The surface this binder covers is a greasy groove edged with acid. It belongs to the co-chaperone DjlA N-terminal domain-containing protein, a bacterial protein, and it is built from the target's last helix, the loop leading into it and the tail that follows. Valine, alanine and threonine on the helix and isoleucines in the tail offer packing, while nearby aspartates and glutamates offer charge. The binder is a small helical protein, and its third and fourth helices do most of the covering. Every structure here is a computed model, and every outcome is that model's estimate of the interface, untested at the bench.

Target sequence: MTVNNLTPLELVTHLFSCLQISDNQIDWEEKEVWADTLSALFPDHTPDRAQEILQSAYQTILPMDNFGRKNHLIAICKKLKDHYSKEELQNELAPKITELINADGMVLTAEVDSATIVAEKLGITIDISEN
Starting binder sequence: SARKRAIRKAKKLVKKFKKLLKKVEKRGDKKRAERLKELIDAIEEIVEAETGPAYINIASIVVLRLLKRYGLAEEAKELVKDRKEIAAEVRKAQ

The two are predicted to dock like this:
């Protein structure tokens, strides 16, 4: 399993999928946050291609156990750092990750671990609300 | 350093979380108490190891969310400032 050939759009999609997959289902509101993120970061993307990439990310991640998902997320974060500066990650990506986590209502230990990995590996602050 | 300040603030916050955990335990809902205890114990372990301030911040937010859901919203609200001070130190450390 390798992330070396993933485009930035695919990397962001895998990142969001790793954060969403706490119960093996995508919530509509979380899919909307992902779509808004793609429009902001990849204004030339097509919705049909984005949907194909989302489905492919899910097919890749769903069969993984917790160890595999954490390692995959770490690899995704390292490749994102190859494509984006810390400033870009903090100013453009972190607010969207925060929005995703707020929409999902994080209460599981595994979701805390995943958000922590993202914050540490990207060197960003994720300032979610207590609501 | 900002990292060490975050850890010191987290030690104080963990003490307050433990007091609120006892209130949840007294209500007799074992699942709620066990979930809170798991997170609070994980935060305390990292605080004692003096590492992982991002985990401390994120996990503390989840503890506050759970406290609100478990009927301790006013108590949790009083701790939001303390949690935000930790977040500020974590941001300085990055």

In the starting model, the binder's Tyr55 and Ile58, on helix 3, pack on the target's Val112, with Tyr55 also on Thr116 and Ile58 also on Ala115. Further along the same helix, Ile61 packs on Ile128 and Glu130, and Val62 on Met106, Val107 and Val112. On helix 4, Arg83 forms salt bridges with Asp127 and Glu130. Gln94, the binder's last residue, hydrogen-bonds around Lys86, Ile124 and Thr125. This is the first baseline.

The first design carries I58M and A87N. Ile58 packs on Val112 and Ala115 of the target, while Ala87, on helix 4, only grazes Asp127. Against the baseline, the pair is far less likely to bind, by the model, and the baseline stays. No trustworthy placement of the binder emerges, so there are no new contacts to read. Methionine's longer, more flexible side chain may suit the spot beside Val112 poorly, but the two mutations are not separated.

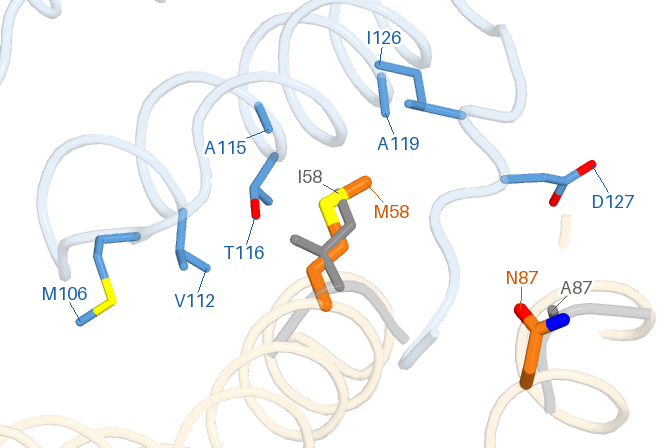
Mutations I58M and A87N, old side chains gray and new ones orange, with target residues including Val112, Ala115 and Asp127 in blue. Throughout, dashed lines are the polar contacts of just the one model drawn; the discussion ignores those that don't recur across predictions.

The next design has one mutation, R91S, near the end of helix 4, where Arg91 packs on the target's Thr125. It is predicted to boost binding, and Ser91 enters the baseline. Serine still packs on Thr125. Elsewhere, Asn57 gains a hydrogen bond to the backbone of Ile126, and Arg65 exchanges its bonds to the Asn102 side chain and Ser129 backbone for one to the Asn102 backbone. The gain belongs to R91S, though the local contact hardly changes; the shorter side chain may simply let its surroundings settle differently.

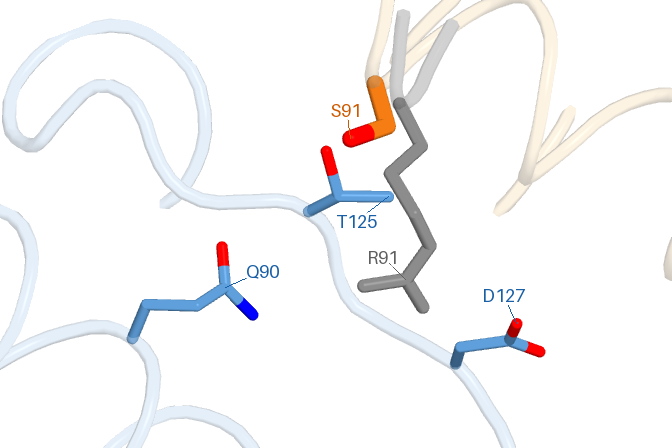
Mutation R91S beside target residues Gln90, Thr125 and Asp127.

R35L, R65Y and R83L come together in the following design. In the baseline, Arg35 brushes Val107. Arg65 packs on Asn102, hydrogen-bonds to the backbones of Ile101 and Asn102, and pairs with Asp104, while Arg83 pairs with Asp127. With all three arginines replaced, the design is less likely to bind, by the model, and the baseline is unchanged. The binder now sits in a different pose: Tyr65 packs on Ala35, Leu38, Ser39 and Ala50 of the target and bonds to the backbone of Phe42, while Leu83 packs on Trp28. Losing three positive charges probably weakens the hold on the acidic site, although no single mutation can be blamed.

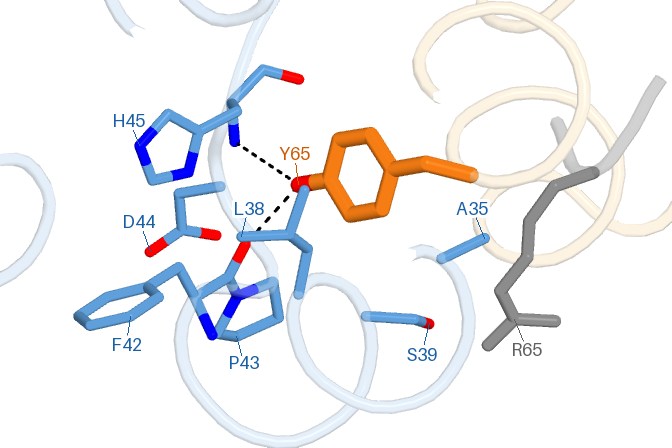
Mutation R65Y, with the old binder laid onto the new pose, near target residues Leu38, Ser39 and Phe42.

Two mutations, A54N and Q94N, make up the next design. Ala54, at the start of helix 3, packs on Glu120; Gln94 packs on Gly123 and hydrogen-bonds to the backbone of Ile124. The pair is predicted to boost binding over the baseline, and both changes are carried forward. Asn54 packs on Ala119 as well as Glu120. Asn94 keeps its bond to the Ile124 backbone, adds one to Thr125, and its own backbone bonds to Lys86. Polar side chains plausibly suit this hydrogen-bonding edge, but the mutations share the credit.

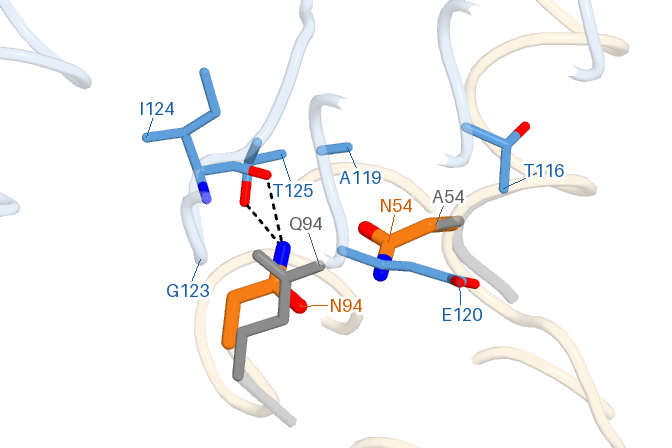
Mutations A54N and Q94N near target residues Ala119, Glu120, Ile124 and Thr125.

Helix 3 then takes three mutations: Y55V, I58M and L66K. Tyr55 packs on Val112 and Thr116, Ile58 on Val112, Ala115, Thr116 and Ile126, and Leu66 lightly touches Val107. Compared with the baseline, this design is far less likely to bind, by the model, and is set aside. Its placement is too uncertain to list contacts. Valine is much smaller than tyrosine and has no ring, so lost packing at position 55 is a reasonable suspect, though only one of three.

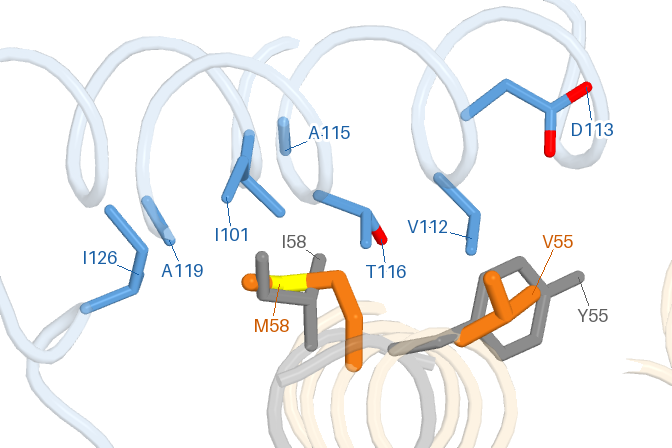
Mutations Y55V and I58M near target residues Val112, Ala115, Thr116 and Ile126.

The next trio is N54G, I58Y and S91L. Asn54 packs on Ala119 and Glu120, Ile58 occupies the patch around Val112 and Ala115, and Ser91 packs on Thr125. Binding is predicted to diminish greatly, so the baseline holds. Again the model settles on no dependable pose. Tyrosine is much bulkier than isoleucine and may not fit where Ile58 packs, but the glycine and leucine changes could contribute too.

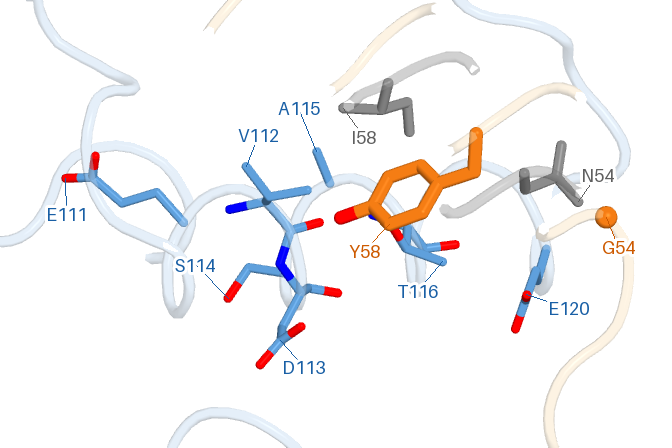
Mutations N54G and I58Y, laid onto the earlier design's pose, near target residues Val112, Ala115, Thr116 and Glu120.

A42K, I61A and S91R follow. Ala42, on helix 2, has no lasting contact with the target; Ile61 packs on Ile101, Ile126, Asp127 and Ile128; Ser91 packs on Thr125. This design is more likely to bind than the baseline, by the model, and all three mutations are kept, which returns position 91 to arginine. Lys42 pairs with Asp113, and Arg91 pairs with Asp127 while still packing on Thr125. Ala61 keeps only Ile128. The new opposite-charge pairs may outweigh the lost packing, though the design does not show what each mutation contributes.

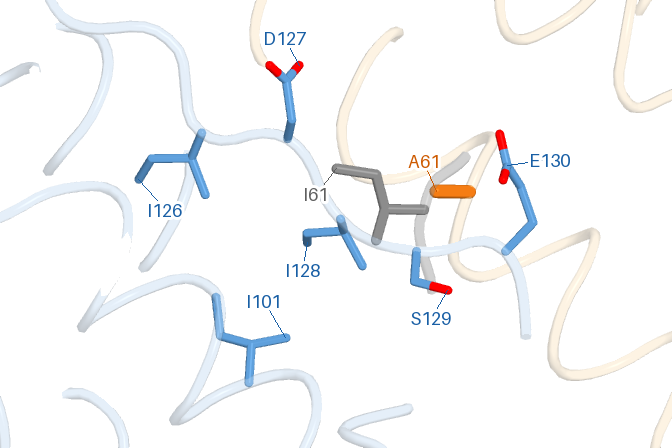
Mutation I61A near target residues Ile101, Ile126, Asp127 and Ile128.

In the next design, K15R and E45K alter residues with no steady target contact, while R83Y replaces an arginine that packs on Glu130 and forms a salt bridge with it. The outcome is a large predicted loss of binding relative to the baseline, which remains in place. Tyr83 packs on Ser129 only, and Arg65 loses its contacts with Ser129 and Glu130. Giving up a charge pair for so little packing may be part of the cause, but the contacts do not account for so large a drop.

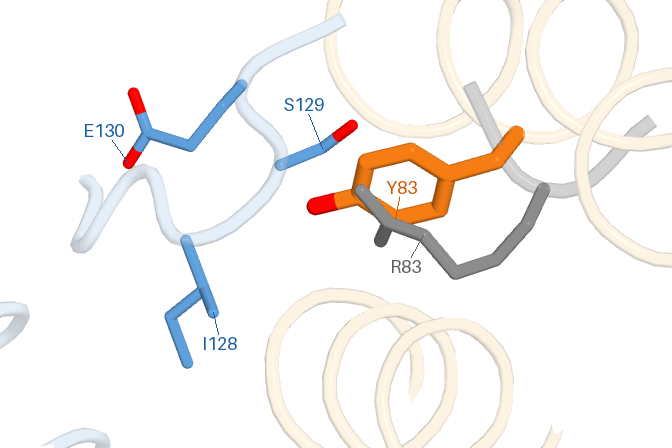
Mutation R83Y near target residues Ile128, Ser129 and Glu130.

Y55K, L64N and V90I are tried next. Tyr55 packs on Val112 and Thr116, Leu64 packs on Glu130, and Val90 just reaches Thr125. The combination is far less likely to bind than the baseline, by the model, and is not kept. It yields no reliable pose. A charged lysine beside Val112 is a likely poor match, but the other two mutations prevent a firm assignment.

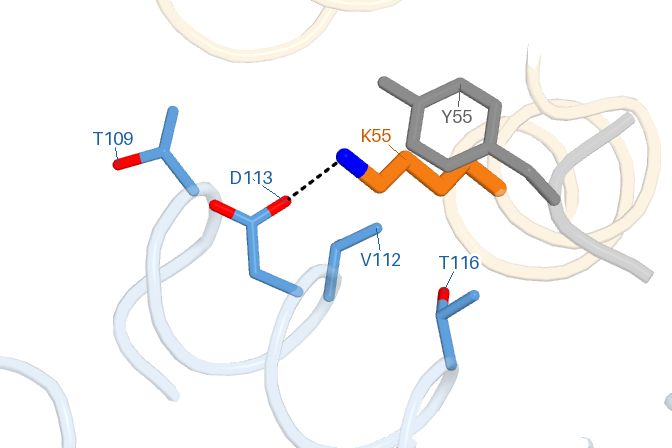
Mutation Y55K near target residues Thr109, Val112, Asp113 and Thr116.

Next come R35I, N54H and A59W. Arg35 skims Val107 and Leu108, Asn54 packs on Ala119 and Glu120, and Ala59 barely reaches Val112. Predicted binding falls sharply, leaving the baseline as it was. Yet contacts increase locally: His54 adds packing on Ile124 and a bond to its backbone, and Trp59 packs on Thr109, Val112 and Asp113 and bonds to Thr116. Meanwhile Glu38 loses Thr109 and Tyr55 loses Val112. Tryptophan's bulk may crowd out these established contacts, though the mutations remain entangled.

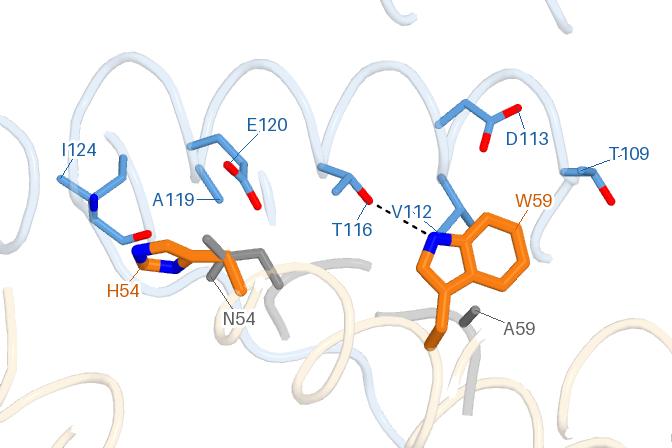
Mutations N54H and A59W near target residues Thr109, Val112, Thr116 and Ile124.

The design after that combines I58V, R83Y and A87Q. Ile58 packs on Val112, Ala115 and Ile128, Arg83 packs on and pairs with Glu130, and Ala87 grazes Asp127. Together they are predicted to boost binding, and all three join the baseline. Val58 keeps only Ala115, but Tyr83 packs on Asp127 and Ile128 and hydrogen-bonds to the backbone of Ile126, and Gln87 packs on Thr125. Asn57 also regains its bond to the Ile126 backbone. Tyrosine can combine ring packing with a hydrogen bond, which may help here, but the gain belongs to the set.

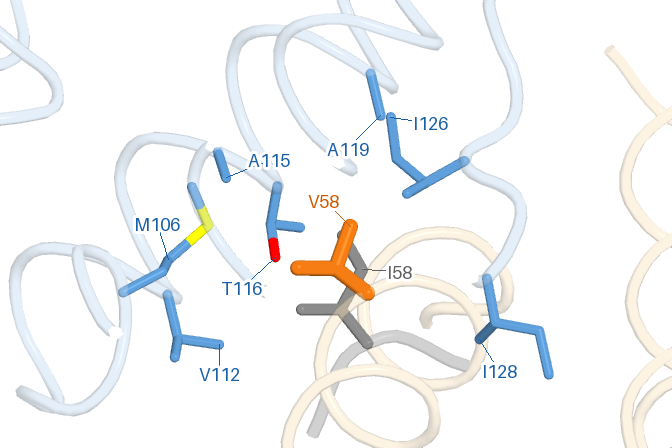
Mutation I58V near target residues Val112, Ala115, Ile126 and Ile128.

K42R, Q87F and N94S form the next design. Lys42 now only grazes Asp113, and Gln87 packs on Thr125. Asn94 packs on Gly123, bonds to the Ile124 backbone and to Thr125, and uses its own backbone to bond to Lys86. This set is far less likely to bind than the baseline, by the model, and is dropped. Arg42 has no steady contact, Phe87 packs on Thr125 and Asp127, and Ser94 retains only light touches. Serine's shorter side chain may be unable to maintain asparagine's bonds, though it is not tested alone.

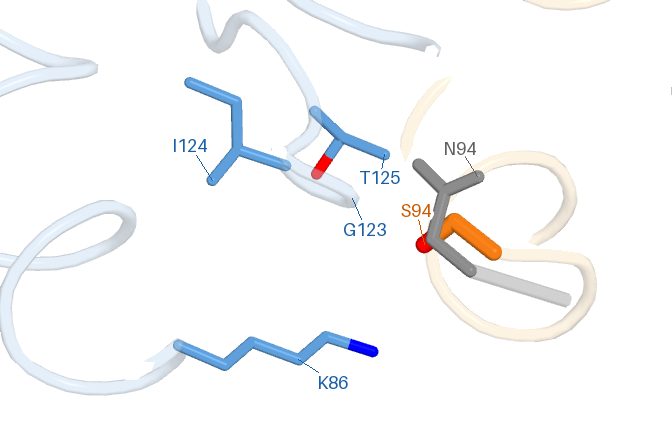
Mutation N94S near target residues Lys86, Gly123, Ile124 and Thr125.

On helix 4, K84F and R91V are made together. Lys84 forms salt bridges with Asp127 and Glu130 and packs on Ile128; Arg91 packs on Gln90 and Thr125. The pair is predicted to diminish binding severely, and the baseline does not change. No dependable pose results. Phenylalanine cannot replace lysine's positive charge opposite two acids, a plausible cause that R91V leaves unproven.

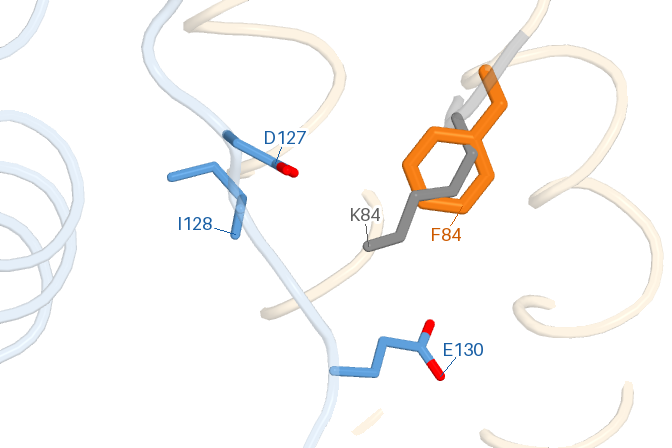
Mutation K84F near target residues Asp127, Ile128 and Glu130.

A single mutation, N54S, comes next, at the residue that packs on Ala119 and Glu120. By the model, binding is essentially unchanged, and the baseline keeps Asn54. Ser54 packs on Glu120 alone, while Gln87 gains a bond to Thr125 and Asn94 moves its bonding from Ile124 and Thr125 to the Gly123 backbone. Both side chains are small and polar, which may be why either is accepted.

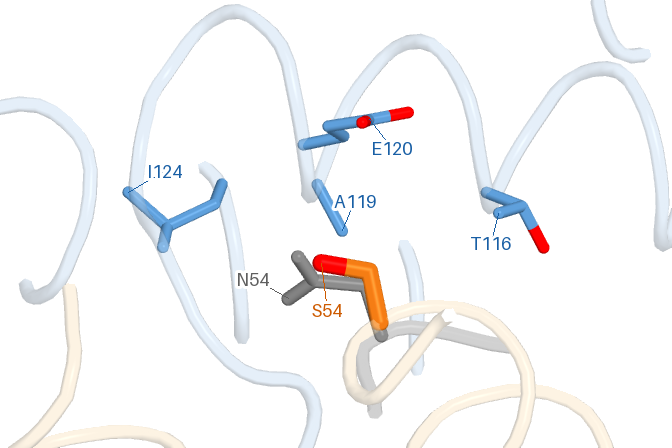
Mutation N54S near target residues Thr116, Ala119, Glu120 and Ile124.

Y83Q and Q87K are paired in the following design. Tyr83 packs on Asp127 and Ile128 and bonds to the Ile126 backbone; Gln87 packs on Thr125. The result is far less likely to bind, by the model, so neither mutation is adopted. Lys87 packs on Asp127 and forms a salt bridge with it, but Gln83 has no steady target contact. Loss of the aromatic ring's packing may outweigh the added charge pair, though the two effects are not isolated.

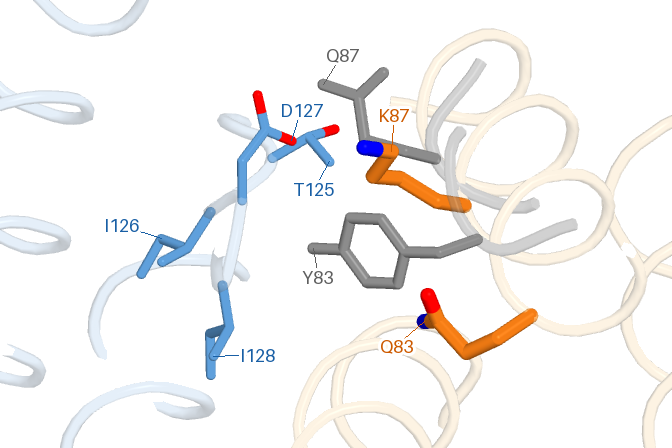
Mutations Y83Q and Q87K near target residues Thr125, Ile126, Asp127 and Ile128.

The next design holds N54L, R65K and N94S. Asn54 packs on Ala119 and Glu120. Arg65 packs on Ile101 and Asn102, bonds to the Asn102 backbone and pairs with Asp104. Asn94 makes its bonds around Lys86, Ile124 and Thr125. The trio is less likely to bind than the baseline, by the model, and goes no further. Leu54 adds packing on Thr125, and Lys65 keeps the Asp104 pair while shifting its backbone bond to Ile101. Ser94 is left with slight touches, so lost hydrogen bonding there is one possible reason among three mutations.

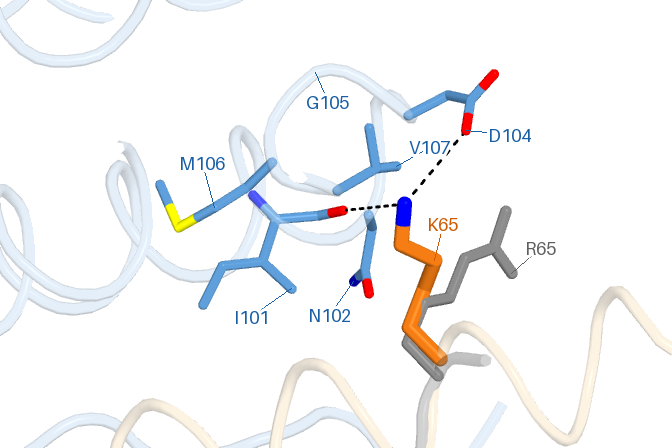
Mutation R65K near target residues Ile101, Asn102 and Asp104.

Y83L and K84S now change neighbors on helix 4. Tyr83 packs on Asp127 and Ile128 and bonds to the Ile126 backbone, while Lys84 pairs with Asp127 and Glu130 and packs on Ile128. The model predicts diminished binding, and the baseline stands. Leu83 still packs on Ile128, Ser84 barely meets it, and Arg91 gains a salt bridge with Asp127. Leucine offers no side-chain hydrogen bond and serine no charge, so either loss could matter.

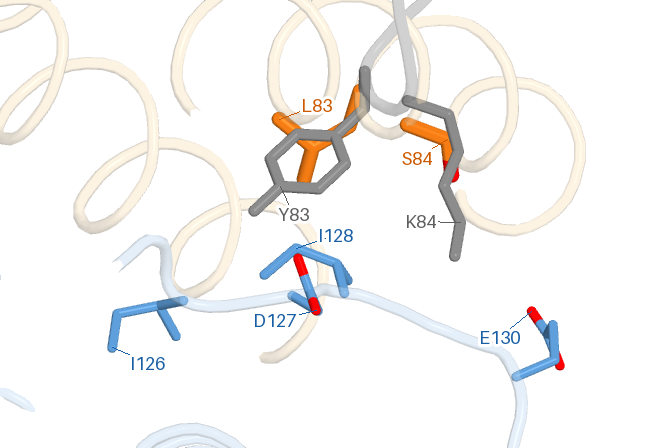
Mutations Y83L and K84S near target residues Ile126, Asp127, Ile128 and Glu130.

N54V and V62R are next. Asn54 packs on Ala119 and Glu120, and Val62 packs on Ile101. The design is far less likely to bind than the baseline, by the model, and is rejected. No trustworthy pose is found. A long, charged arginine is a doubtful replacement for valine against Ile101, but N54V may also contribute.

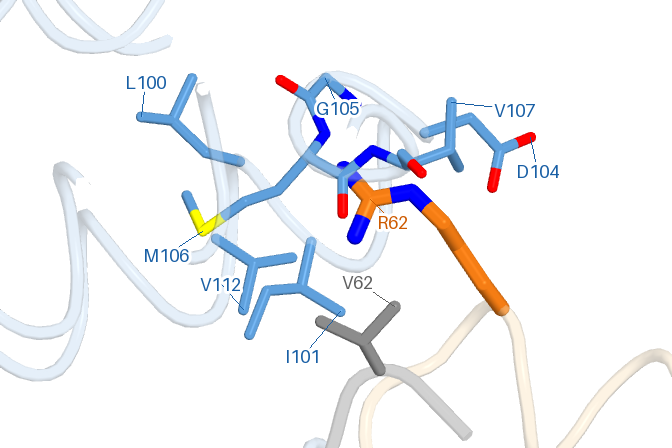
Mutation V62R, laid onto the earlier design's pose, near target residues Ile101, Met106, Val107 and Val112.

Another design joins L39F, Y55F and N57K. Leu39 lightly touches Val112, Tyr55 packs on Val112 and Thr116, and Asn57 packs on Ile126 and bonds to its backbone. A steep loss of binding is predicted, and the baseline is retained. The pose is again unreliable. Phenylalanine keeps tyrosine's ring but not its hydroxyl, and lysine puts a charge where asparagine packs on Ile126; the design cannot tell which matters more.

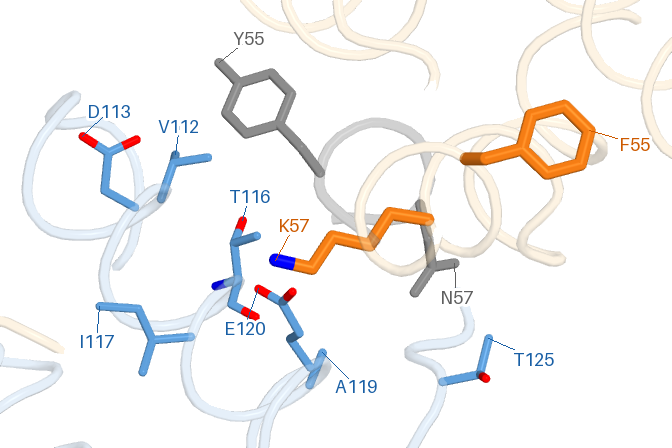
Mutations Y55F and N57K, laid onto the earlier design's pose, near target residues Val112, Thr116 and Thr125.

The best design overall is therefore the one that introduced I58V, R83Y and A87Q on top of A42K, A54N, I61A and Q94N, with arginine back at position 91. It is far more likely to bind than the starting design, by the model.

Final binder sequence: SARKRAIRKAKKLVKKFKKLLKKVEKRGDKKRAERLKELIDKIEEIVEAETGPNYINVASAVVLRLLKRYGLAEEAKELVKDYKEIQAEVRKAN

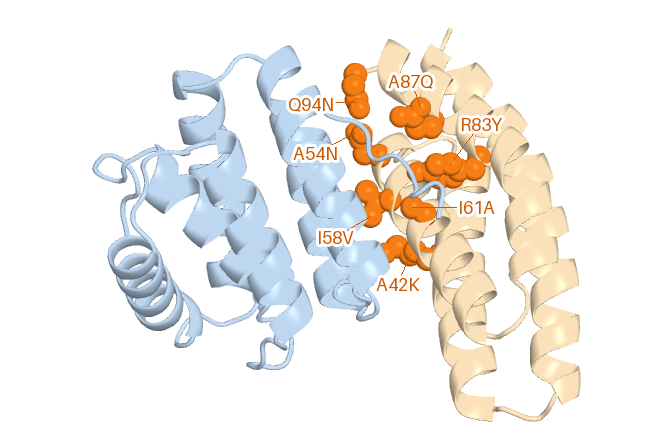
The whole final complex, target pale blue and binder pale orange, with the side chains that differ from the start shown as orange spheres.

What this target wants, as far as the predictions show, is a fitted greasy core with polar and positively charged residues around it. In the core, they favor tyrosine at binder position 55 against Val112 and Thr116; valine, lysine and phenylalanine there all appear in failing combinations. Position 58 accepts isoleucine or valine, while designs with methionine or tyrosine fare badly. Valine at 62 suits Ile101, and the one design with arginine there fails. None of these replacements is tested alone.

Around the acidic tail, the predictions favor lysine at 84, facing Asp127 and Glu130, and arginine at 65, near Asp104. Tyrosine at 83 depends on context: it appears in one losing set and in the best design, where it packs on Asp127 and Ile128. Replacing it there with glutamine or leucine, always alongside another mutation, lowers the prediction. Position 91 accepts serine or arginine in different settings; leucine and valine occur only in losing sets.

At the edge, asparagine and serine are nearly interchangeable at 54, the clearest comparison because it is made alone. Asparagine at 94 is favored for its bonds around Lys86, Ile124 and Thr125, and both sets that put serine there lose ground. The predictions advise against placing charge in the greasy core, forcing bulk into fitted spots, or trading away the positive charges that face the acids. They also caution that an added contact, even a salt bridge, does not guarantee a better interface.